An asparagine in a loop near the end of the target chain lies where the first and third binding loops of a nanobody meet. The target is an HMA domain-containing protein from the Bacteroidota/Chlorobiota group, possibly one domain of a longer chain. Every structure here, and every gain or loss in binding, comes from computation and has not been checked by experiment.

Target sequence: MKTLQFKTNINCGGCIKAVTPTLNQEAGVGNWQVDTTSPDKILTVTSDQLTAEQVVQAVEKAGFNIAAA

Starting nanobody: QVQLVESGGGLVQAGGSLRLSCTASGRTSSIYSMAWFRQAPGKERDRVSAINLRKGITWYHDSVKGRFTISRDNAKNTVYLQMNSLKPEDTAVYYCAAWVLEESRGPYFNEYWGQGTQVTVSS

Predicted complex (target, then binder):
């Protein structure tokens, strides 16, 4: 398992709800978390198979900003 | 150091259309993305649509897909929300938001908000 971290603008509960289907499909339930209390709204993803680029593309399709941390 | 001003709100009958505008000023070349949110009385502020200005990616909440279109005018620093087939449940104050890239200080995606424009859809 590897851990990927990203800076985002995922900043609210409704934003979490909007991104949840995408991240559940890509990373799996329980394999991702967004810290909306941090200034950078850090998304953490654990996976054996995902690349940073795949996570970026998925989150951008859900309408949020993201950059590798 | 980005200011956002919304316009184009008003009263419209169900089935009608409005186009909202959000004009940005200040350091607009650093704007990475913009979005429209809305807040109805007694409800939380919800994300309606977003546009990534660097990559051209757009997003819509399911409740507005097929009815609303987000677009931009590069020359005018303006983002639009074309709202068609309006319903009474679209009644809300609509807010423009923008995120500006900050690489050295503060949040990497620094957030700015407009003042809001009222949209009222009568039945």
């Amino acid at each position: 398992m590897k851990t990927l971290q990203f800076k985002t603008n995922i900043n609210c509960g409704g934003c979490i709800k909007a991104v949840t289907p995408t991240l559940n499909q890509e990373a799996g339930v329980g394999n991702w978390q967004v810290d909306t209390t941090s200034p950078d709204k850090i998304l953490t993803v654990t996976s054996d198979q995902l690349t940073a680029e795949q996570v970026v593309q998925a989150v951008e399709k859900a309408g949020f900003n993201i950059a590798a941390a | 150091q980005v200011q956002l001003v919304e316009s184009g709100g008003g009263l419209v009958q169900a089935g009608g259309s409005l186009r909202l505008s959000c004009t940005a000023s200040g350091r607009t070349s650093s704007i990475y993305s913009m979005a429209w949110f809305r807040q109805a009385p007694g409800k939380e502020r919800d994300r309606v649509s977003a546009i990534n200005l660097r990559k051209g990616i757009t997003w819509y909440h399911d409740s507005v897909k097929g009815r609303f279109t987000i677009s931009r005018d590069n020359a005018k620093n303006t983002v639009y929300l074309q709202m068609n087939s309006l319903k009474p449940e679209d009644t809300a104050v609509y807010y423009c938001a923008a995120w500006v890239l900050e690489e050295s200080r503060g949040p990497y995606f620094n957030e700015y908000w407009g003042q809001g424009t009222q949209v009222t859809v009568s039945s």

Numbering runs sequentially along each chain, without an antibody scheme. All swaps are in the binder, and each round is compared with the incumbent, the best design so far.

## Round 1: Positions 32, 57 and 108

The first swaps are tyrosine 32 to proline in CDR1, isoleucine 57 to serine in CDR2 and tyrosine 108 to valine in CDR3. Tyr32 rests on target Asn65 and Ile57 on target Glu60, while Tyr108 lies against target Lys7 and Ala67, its backbone bonded to Asp40.

The variant ranks far lower. No reliable complex emerges, so contacts cannot explain the drop.

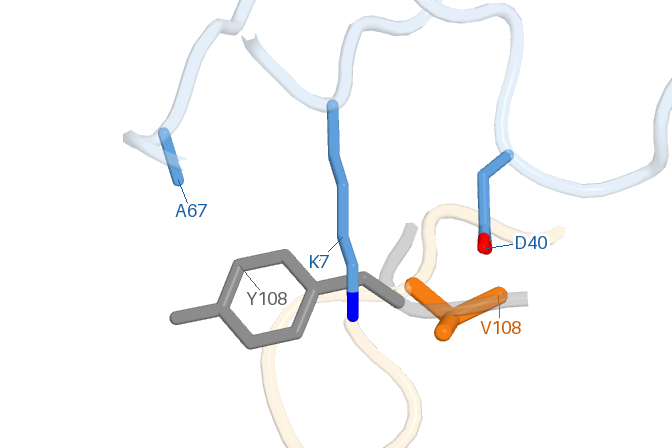
Tyrosine 108 to valine near target Lys7, Asp40 and Ala67, with the old side chain gray, the new one orange and target residues blue. Each close-up shows one of several predicted models, with close polar atoms joined by dashes; the text follows the consensus of the predictions, so the two can differ.

## Round 2: Positions 32, 108 and 111

Again from the start, the round combines tyrosine 32 to serine, tyrosine 108 to leucine and glutamate 111 to aspartate. The tyrosines sit as before, and Glu111 in CDR3 hydrogen-bonds to target Asn11.

Together they are predicted to improve binding, and all carry forward. Ser32 bonds to target Asn65 through backbone and side chain, Leu108 keeps the target's Lys7 and Asp40, and Asp111 keeps its Asn11. Binder Ser33 gains a bond to target Asn9, and framework Asp46 a salt bridge to target Lys17, though binder Trp59 loses a bond. A small hydroxyl may suit the asparagine amide better than a ring, but no swap is isolated.

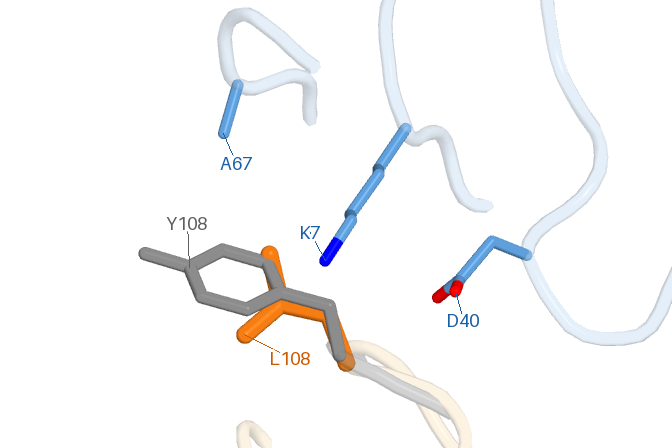
Tyrosine 108 to leucine beside target Lys7, Asp40 and Ala67.

## Round 3: Positions 107 and 109

Two CDR3 swaps follow, proline 107 to asparagine and phenylalanine 109 to tyrosine. Pro107 touches target Pro39, and Phe109 spans the target's Lys7, Thr8, Asn9, Asn65 and Ile66.

The modelled interaction gets stronger, making this the incumbent. Asn107 only grazes target Lys7. Tyr109 covers the target's Thr8, Asn9 and Asn65 and forms a backbone bond to Asn11. Binder Asn52 now bonds to target Asn65, and binder Trp99 to the backbone of target Asn9, while Leu108 leaves target Lys7. The pair may reseat CDR3 for better hydrogen bonding.

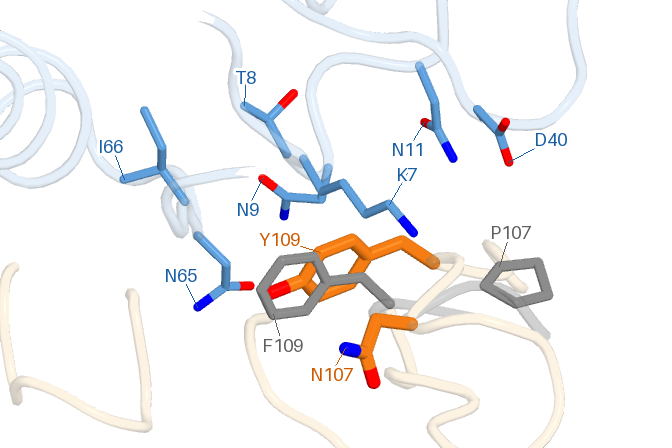
Phenylalanine 109 to tyrosine and proline 107 to asparagine, with target Lys7, Thr8, Asn9, Asn11 and Asn65.

## Round 4: Positions 108 and 111

Leucine 108 to tyrosine and aspartate 111 to glutamate restore two starting residues. Leu108 lies against target Pro39 and Asp40, and Asp111 bonds to target Asn11.

The design ranks much lower. Glu111 keeps its bond, but Tyr108 loses target Asp40. Binder Ser32 and Asn52 each lose a bond to target Asn65, as does Trp99 to target Asn9. The larger side chains may shift the whole interface.

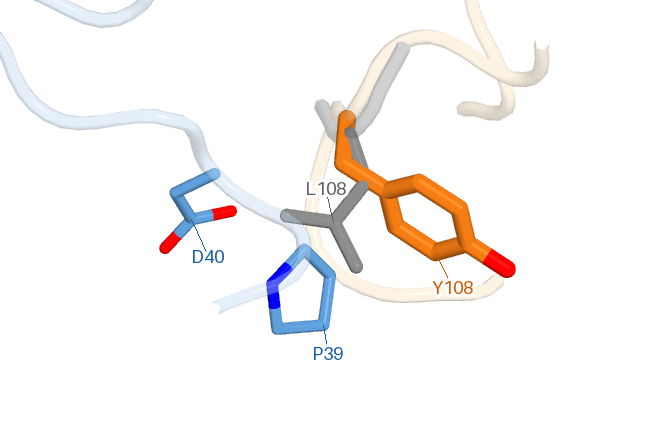
Leucine 108 to tyrosine at target Pro39 and Asp40.

## Round 5: Positions 57, 99 and 106

Next come isoleucine 57 to tyrosine and, in CDR3, tryptophan 99 to histidine and glycine 106 to glutamate. Ile57 touches target Glu60 and Lys61, Trp99 bonds to target Asn9 and Asn11, and the Gly106 backbone to target Lys7.

The set is expected to hurt badly, and no dependable pose results. Histidine may be too small to replace the indole, though either other swap could be responsible.

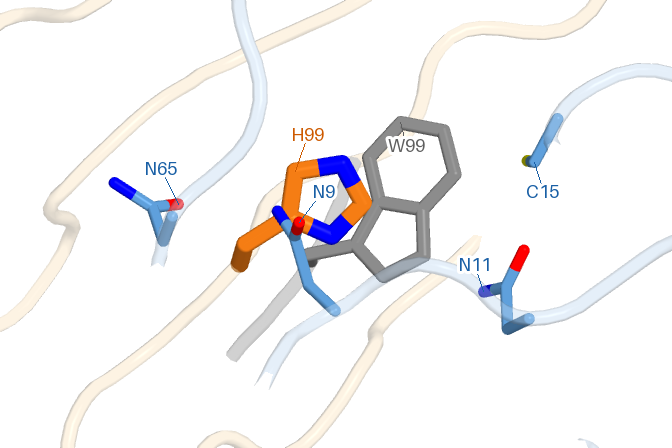
Tryptophan 99 to histidine near target Asn9, Asn11, Cys15 and Asn65.

## Round 6: Positions 108, 109 and 111

This round makes leucine 108 to asparagine, tyrosine 109 to threonine and aspartate 111 to glutamate. The old residues meet target Pro39 and Asp40, the patch around target Asn9, and target Asn11, respectively.

Predicted binding is severely impaired, and the placement is uncertain. Losing two neighbouring packing groups plausibly loosens CDR3.

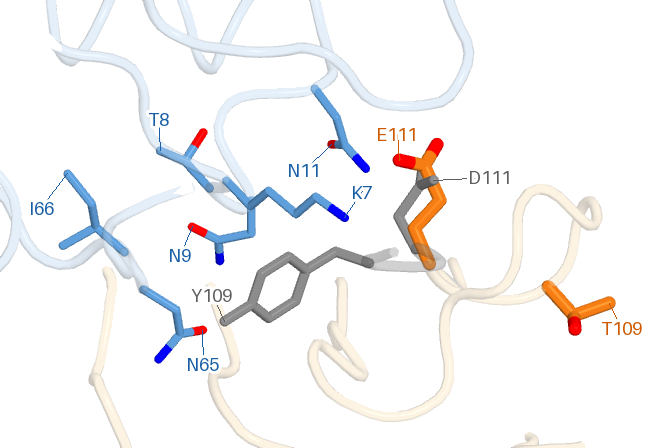
Tyrosine 109 to threonine and aspartate 111 to glutamate, laid onto the earlier pose near target Thr8, Asn9, Asn11 and Asn65.

## Round 7: Positions 32, 106 and 111

Serine 32 to tyrosine joins glycine 106 to arginine and aspartate 111 to glutamate. The outgoing residues bond to the target's Asn65, Lys7 and Asn11, in that order.

The variant falls far below the incumbent, without a trustworthy pose. Arginine might strain the loop or repel target Lys7.

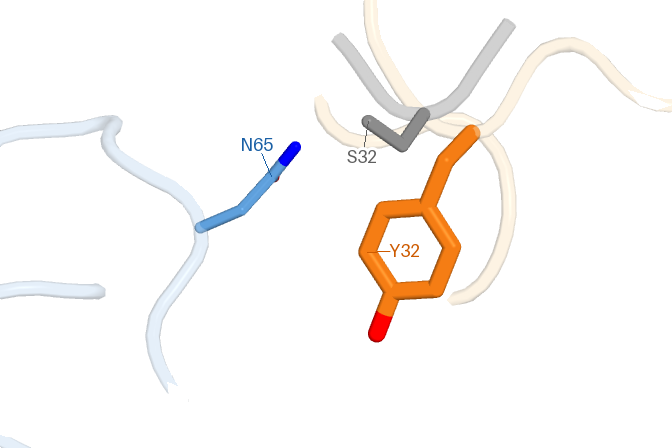
Serine 32 to tyrosine beside target Asn65.

## Round 8: Positions 55 and 111

Lysine 55 to glycine in CDR2 accompanies aspartate 111 to glycine. Lys55 forms a salt bridge with target Glu60, and Asp111 bonds to target Asn11.

The modelled interaction gets much weaker, with no settled arrangement. Glycine can supply neither side-chain interaction, which probably costs two anchors.

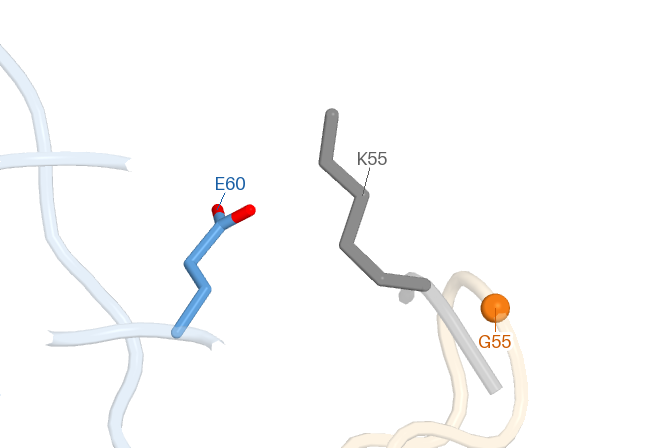
Lysine 55 to glycine opposite target Glu60.

## Round 9: Positions 32 and 99

Here the swaps are serine 32 to asparagine and tryptophan 99 to threonine. Ser32 holds target Asn65, while Trp99 covers target Asn9 and bonds to its backbone and to Asn11.

This pair ranks far lower. Asn32 hardly reaches target Asn65, and Thr99 retains target Asn9 but not Asn11. Binder Ser33 also loses its bond to target Asn9. Threonine seems too short to bridge both asparagines.

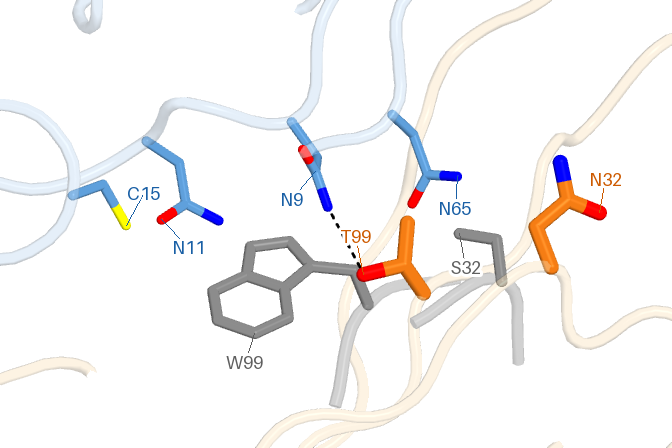
Tryptophan 99 to threonine and serine 32 to asparagine, with target Asn9, Asn11, Cys15 and Asn65.

## Round 10: Positions 33, 106 and 109

Serine 33 to alanine in CDR1 comes with glycine 106 to valine and tyrosine 109 to phenylalanine. Ser33 bonds to target Asn9 and Asn65, Gly106 to target Lys7, and Tyr109 to target Asn11.

A large loss of binding is predicted. All these bonds vanish, as does that from binder Trp99 to the target Asn9 backbone. Phe109 preserves the ring's packing, suggesting that packing alone is insufficient.

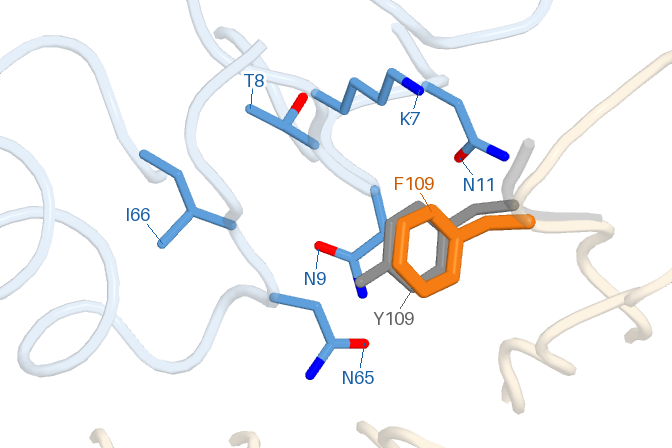
Tyrosine 109 to phenylalanine among target Thr8, Asn9, Asn11 and Asn65.

## Round 11: Positions 55, 108 and 109

The swaps are lysine 55 to leucine, leucine 108 to valine and tyrosine 109 to isoleucine. Lys55 pairs with target Glu60, Leu108 touches target Pro39 and Asp40, and Tyr109 covers target Thr8, Asn9 and Asn65.

They are expected to hurt greatly, and yield no credible complex. Aliphatic groups probably replace neither the charge nor the flat ring.

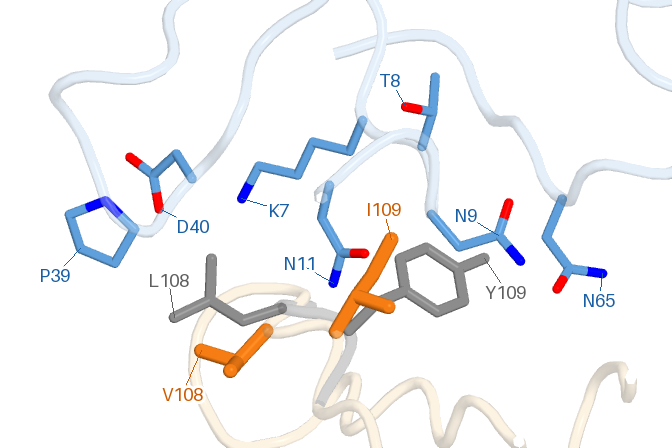
Tyrosine 109 to isoleucine and leucine 108 to valine, laid onto the earlier pose near target Asn9, Pro39, Asp40 and Asn65.

## Round 12: Positions 33, 50 and 109

Serine 33 to aspartate, alanine 50 to tryptophan and tyrosine 109 to glutamate enter together. Ser33 and Tyr109 both meet target Asn9 and Asn65, while Ala50 in CDR2 just brushes target Gly63.

The result ranks far lower and cannot be placed reliably. Burying two charges could be costly, and tryptophan may lack room.

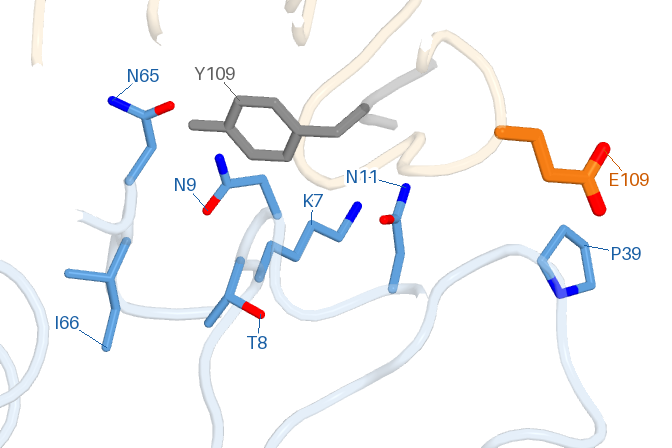
Tyrosine 109 to glutamate, laid onto the earlier pose near target Thr8, Asn9, Asn11 and Asn65.

## Round 13: Positions 32 and 57

Serine 32 to asparagine returns, now with isoleucine 57 to leucine. Ser32 bonds to target Asn65, and Ile57 rests on target Glu60 and Lys61.

The modelled interaction gets weaker. Asn32 keeps only the backbone bond, and Leu57 only target Glu60. Side-chain shape appears to matter even when the chemistry is similar.

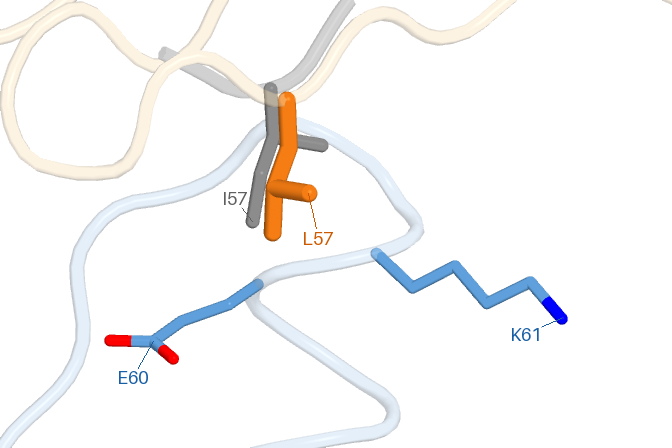
Isoleucine 57 to leucine against target Glu60 and Lys61.

## Round 14: Positions 33 and 109

Serine 33 to leucine is paired with tyrosine 109 to serine. Both old residues contact target Asn9 and Asn65, the serine by hydrogen bonds and the tyrosine by packing.

The swaps are predicted to impair binding sharply, leaving the pose unresolved. The asparagines presumably lose both a polar partner and their aromatic cover.

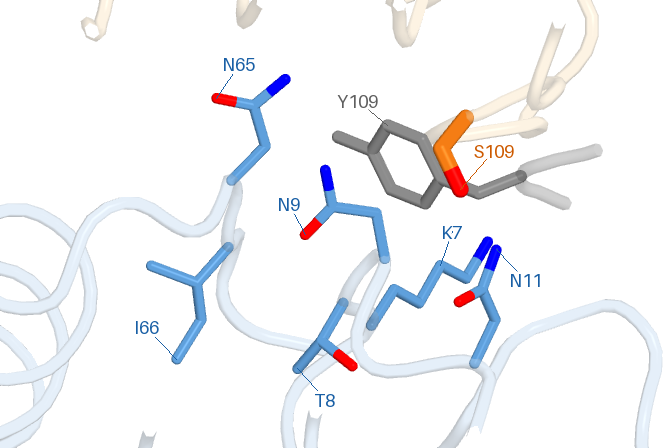
Tyrosine 109 to serine near target Thr8, Asn9, Asn11 and Asn65.

## Round 15: Positions 33, 107 and 111

This set is serine 33 to tyrosine, asparagine 107 to glycine and aspartate 111 to asparagine. Ser33 links target Asn9 and Asn65, Asn107 skims target Lys7, and Asp111 holds target Asn11.

It ranks far beneath the incumbent, with no convincing complex. A ring may not fit where serine does.

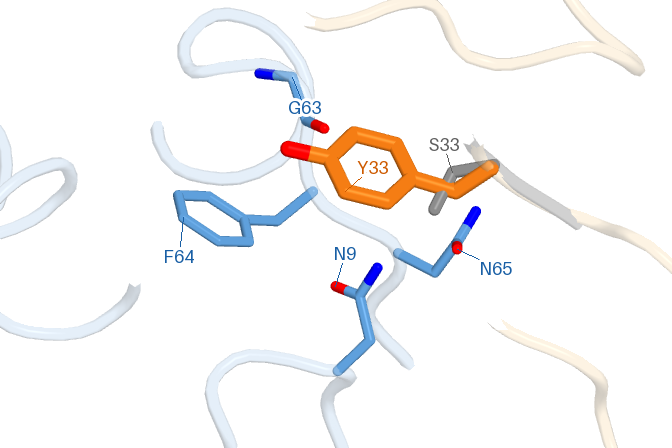
Serine 33 to tyrosine, laid onto the earlier pose near target Asn9, Gly63, Phe64 and Asn65.

## Round 16: Positions 108 and 109

Leucine 108 to tyrosine and tyrosine 109 to phenylalanine restore the starting aromatic pair. Leu108 touches target Pro39 and Asp40, and Tyr109 covers target Thr8, Asn9 and Asn65 while bonding to Asn11.

Modelled binding weakens greatly. Tyr108 loses target Asp40, Phe109 lacks the bond to target Asn11, and Trp99 loses its bond to the target Asn9 backbone. Both lost bonds involve backbone atoms, so a shifted loop is a likelier explanation than a direct bond from the tyrosine hydroxyl.

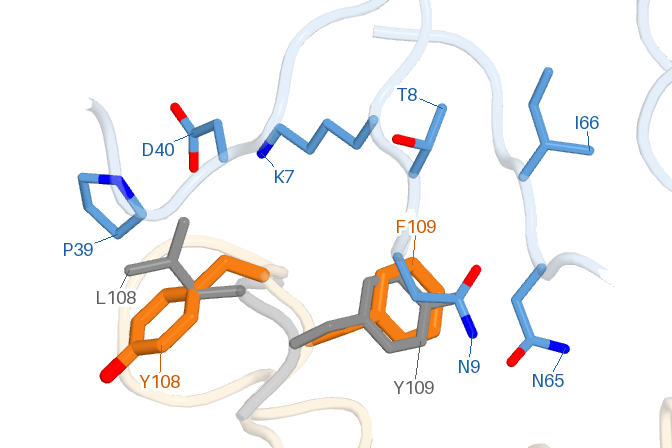
Tyrosine 109 to phenylalanine and leucine 108 to tyrosine, with target Thr8, Asn9, Pro39, Asp40 and Asn65.

## Round 17: Positions 52, 55 and 109

The round combines asparagine 52 to tyrosine, lysine 55 to arginine and tyrosine 109 to proline. Asn52 in CDR2 touches target Gly63 and bonds to the Phe64 backbone and Asn65. Lys55 pairs with target Glu60, and Tyr109 bonds to target Asn11.

The variant ranks far lower, and its pose is unreliable. Arginine preserves the charge, but tyrosine may crowd the target loop, and proline lacks both an aromatic ring and a backbone NH.

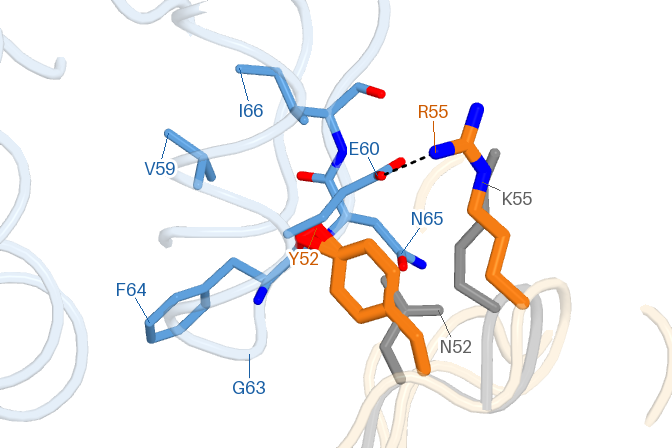
Asparagine 52 to tyrosine and lysine 55 to arginine near target Glu60, Gly63, Phe64 and Asn65.

## What the target wants

The best design is that of round 3, carrying Ser32, Asn107, Leu108, Tyr109 and Asp111. It ranks far above the start, with a confidently predicted interface.

Final nanobody: QVQLVESGGGLVQAGGSLRLSCTASGRTSSISSMAWFRQAPGKERDRVSAINLRKGITWYHDSVKGRFTISRDNAKNTVYLQMNSLKPEDTAVYYCAAWVLEESRGNLYNDYWGQGTQVTVSS

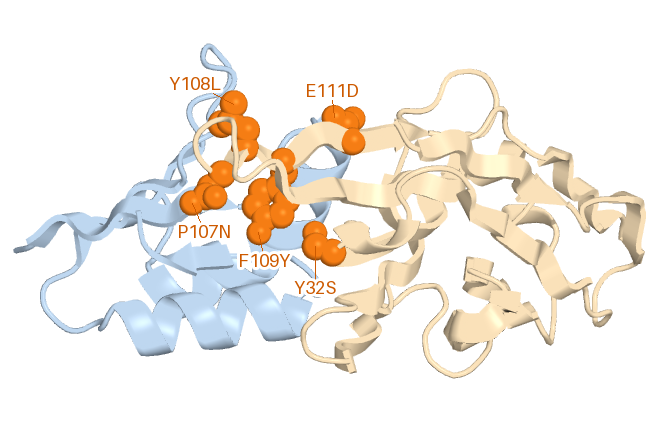
The final complex, with the target pale blue, the binder pale orange and side chains that differ from the start as orange spheres.

The predictions favor hydrogen bonding to the target's Asn9, Asn11 and Asn65. On the binder, this means small polar side chains at 32, 33 and 52 (serine, serine and asparagine), the broad rings of Trp99 and Tyr109, and a short acid at 111.

Around this core, they favor binder Lys55 and Ile57 against target Glu60, Leu108 against target Pro39 and Asp40, and Gly106 beside target Lys7. The framework, never varied, also contributes: Glu44 and Asp46 pair with target Lys17, Phe37 meets target Cys12 and Gly14, and Arg47 bonds to the backbone of target Ala62 and Gly63.

The models argue against bulk at binder positions 32, 33, 50, 52 and 106, a ring at 108, smaller residues at 99 or 109, and removing the charge at 55. Because every round changes several residues, these preferences are inferred from combinations.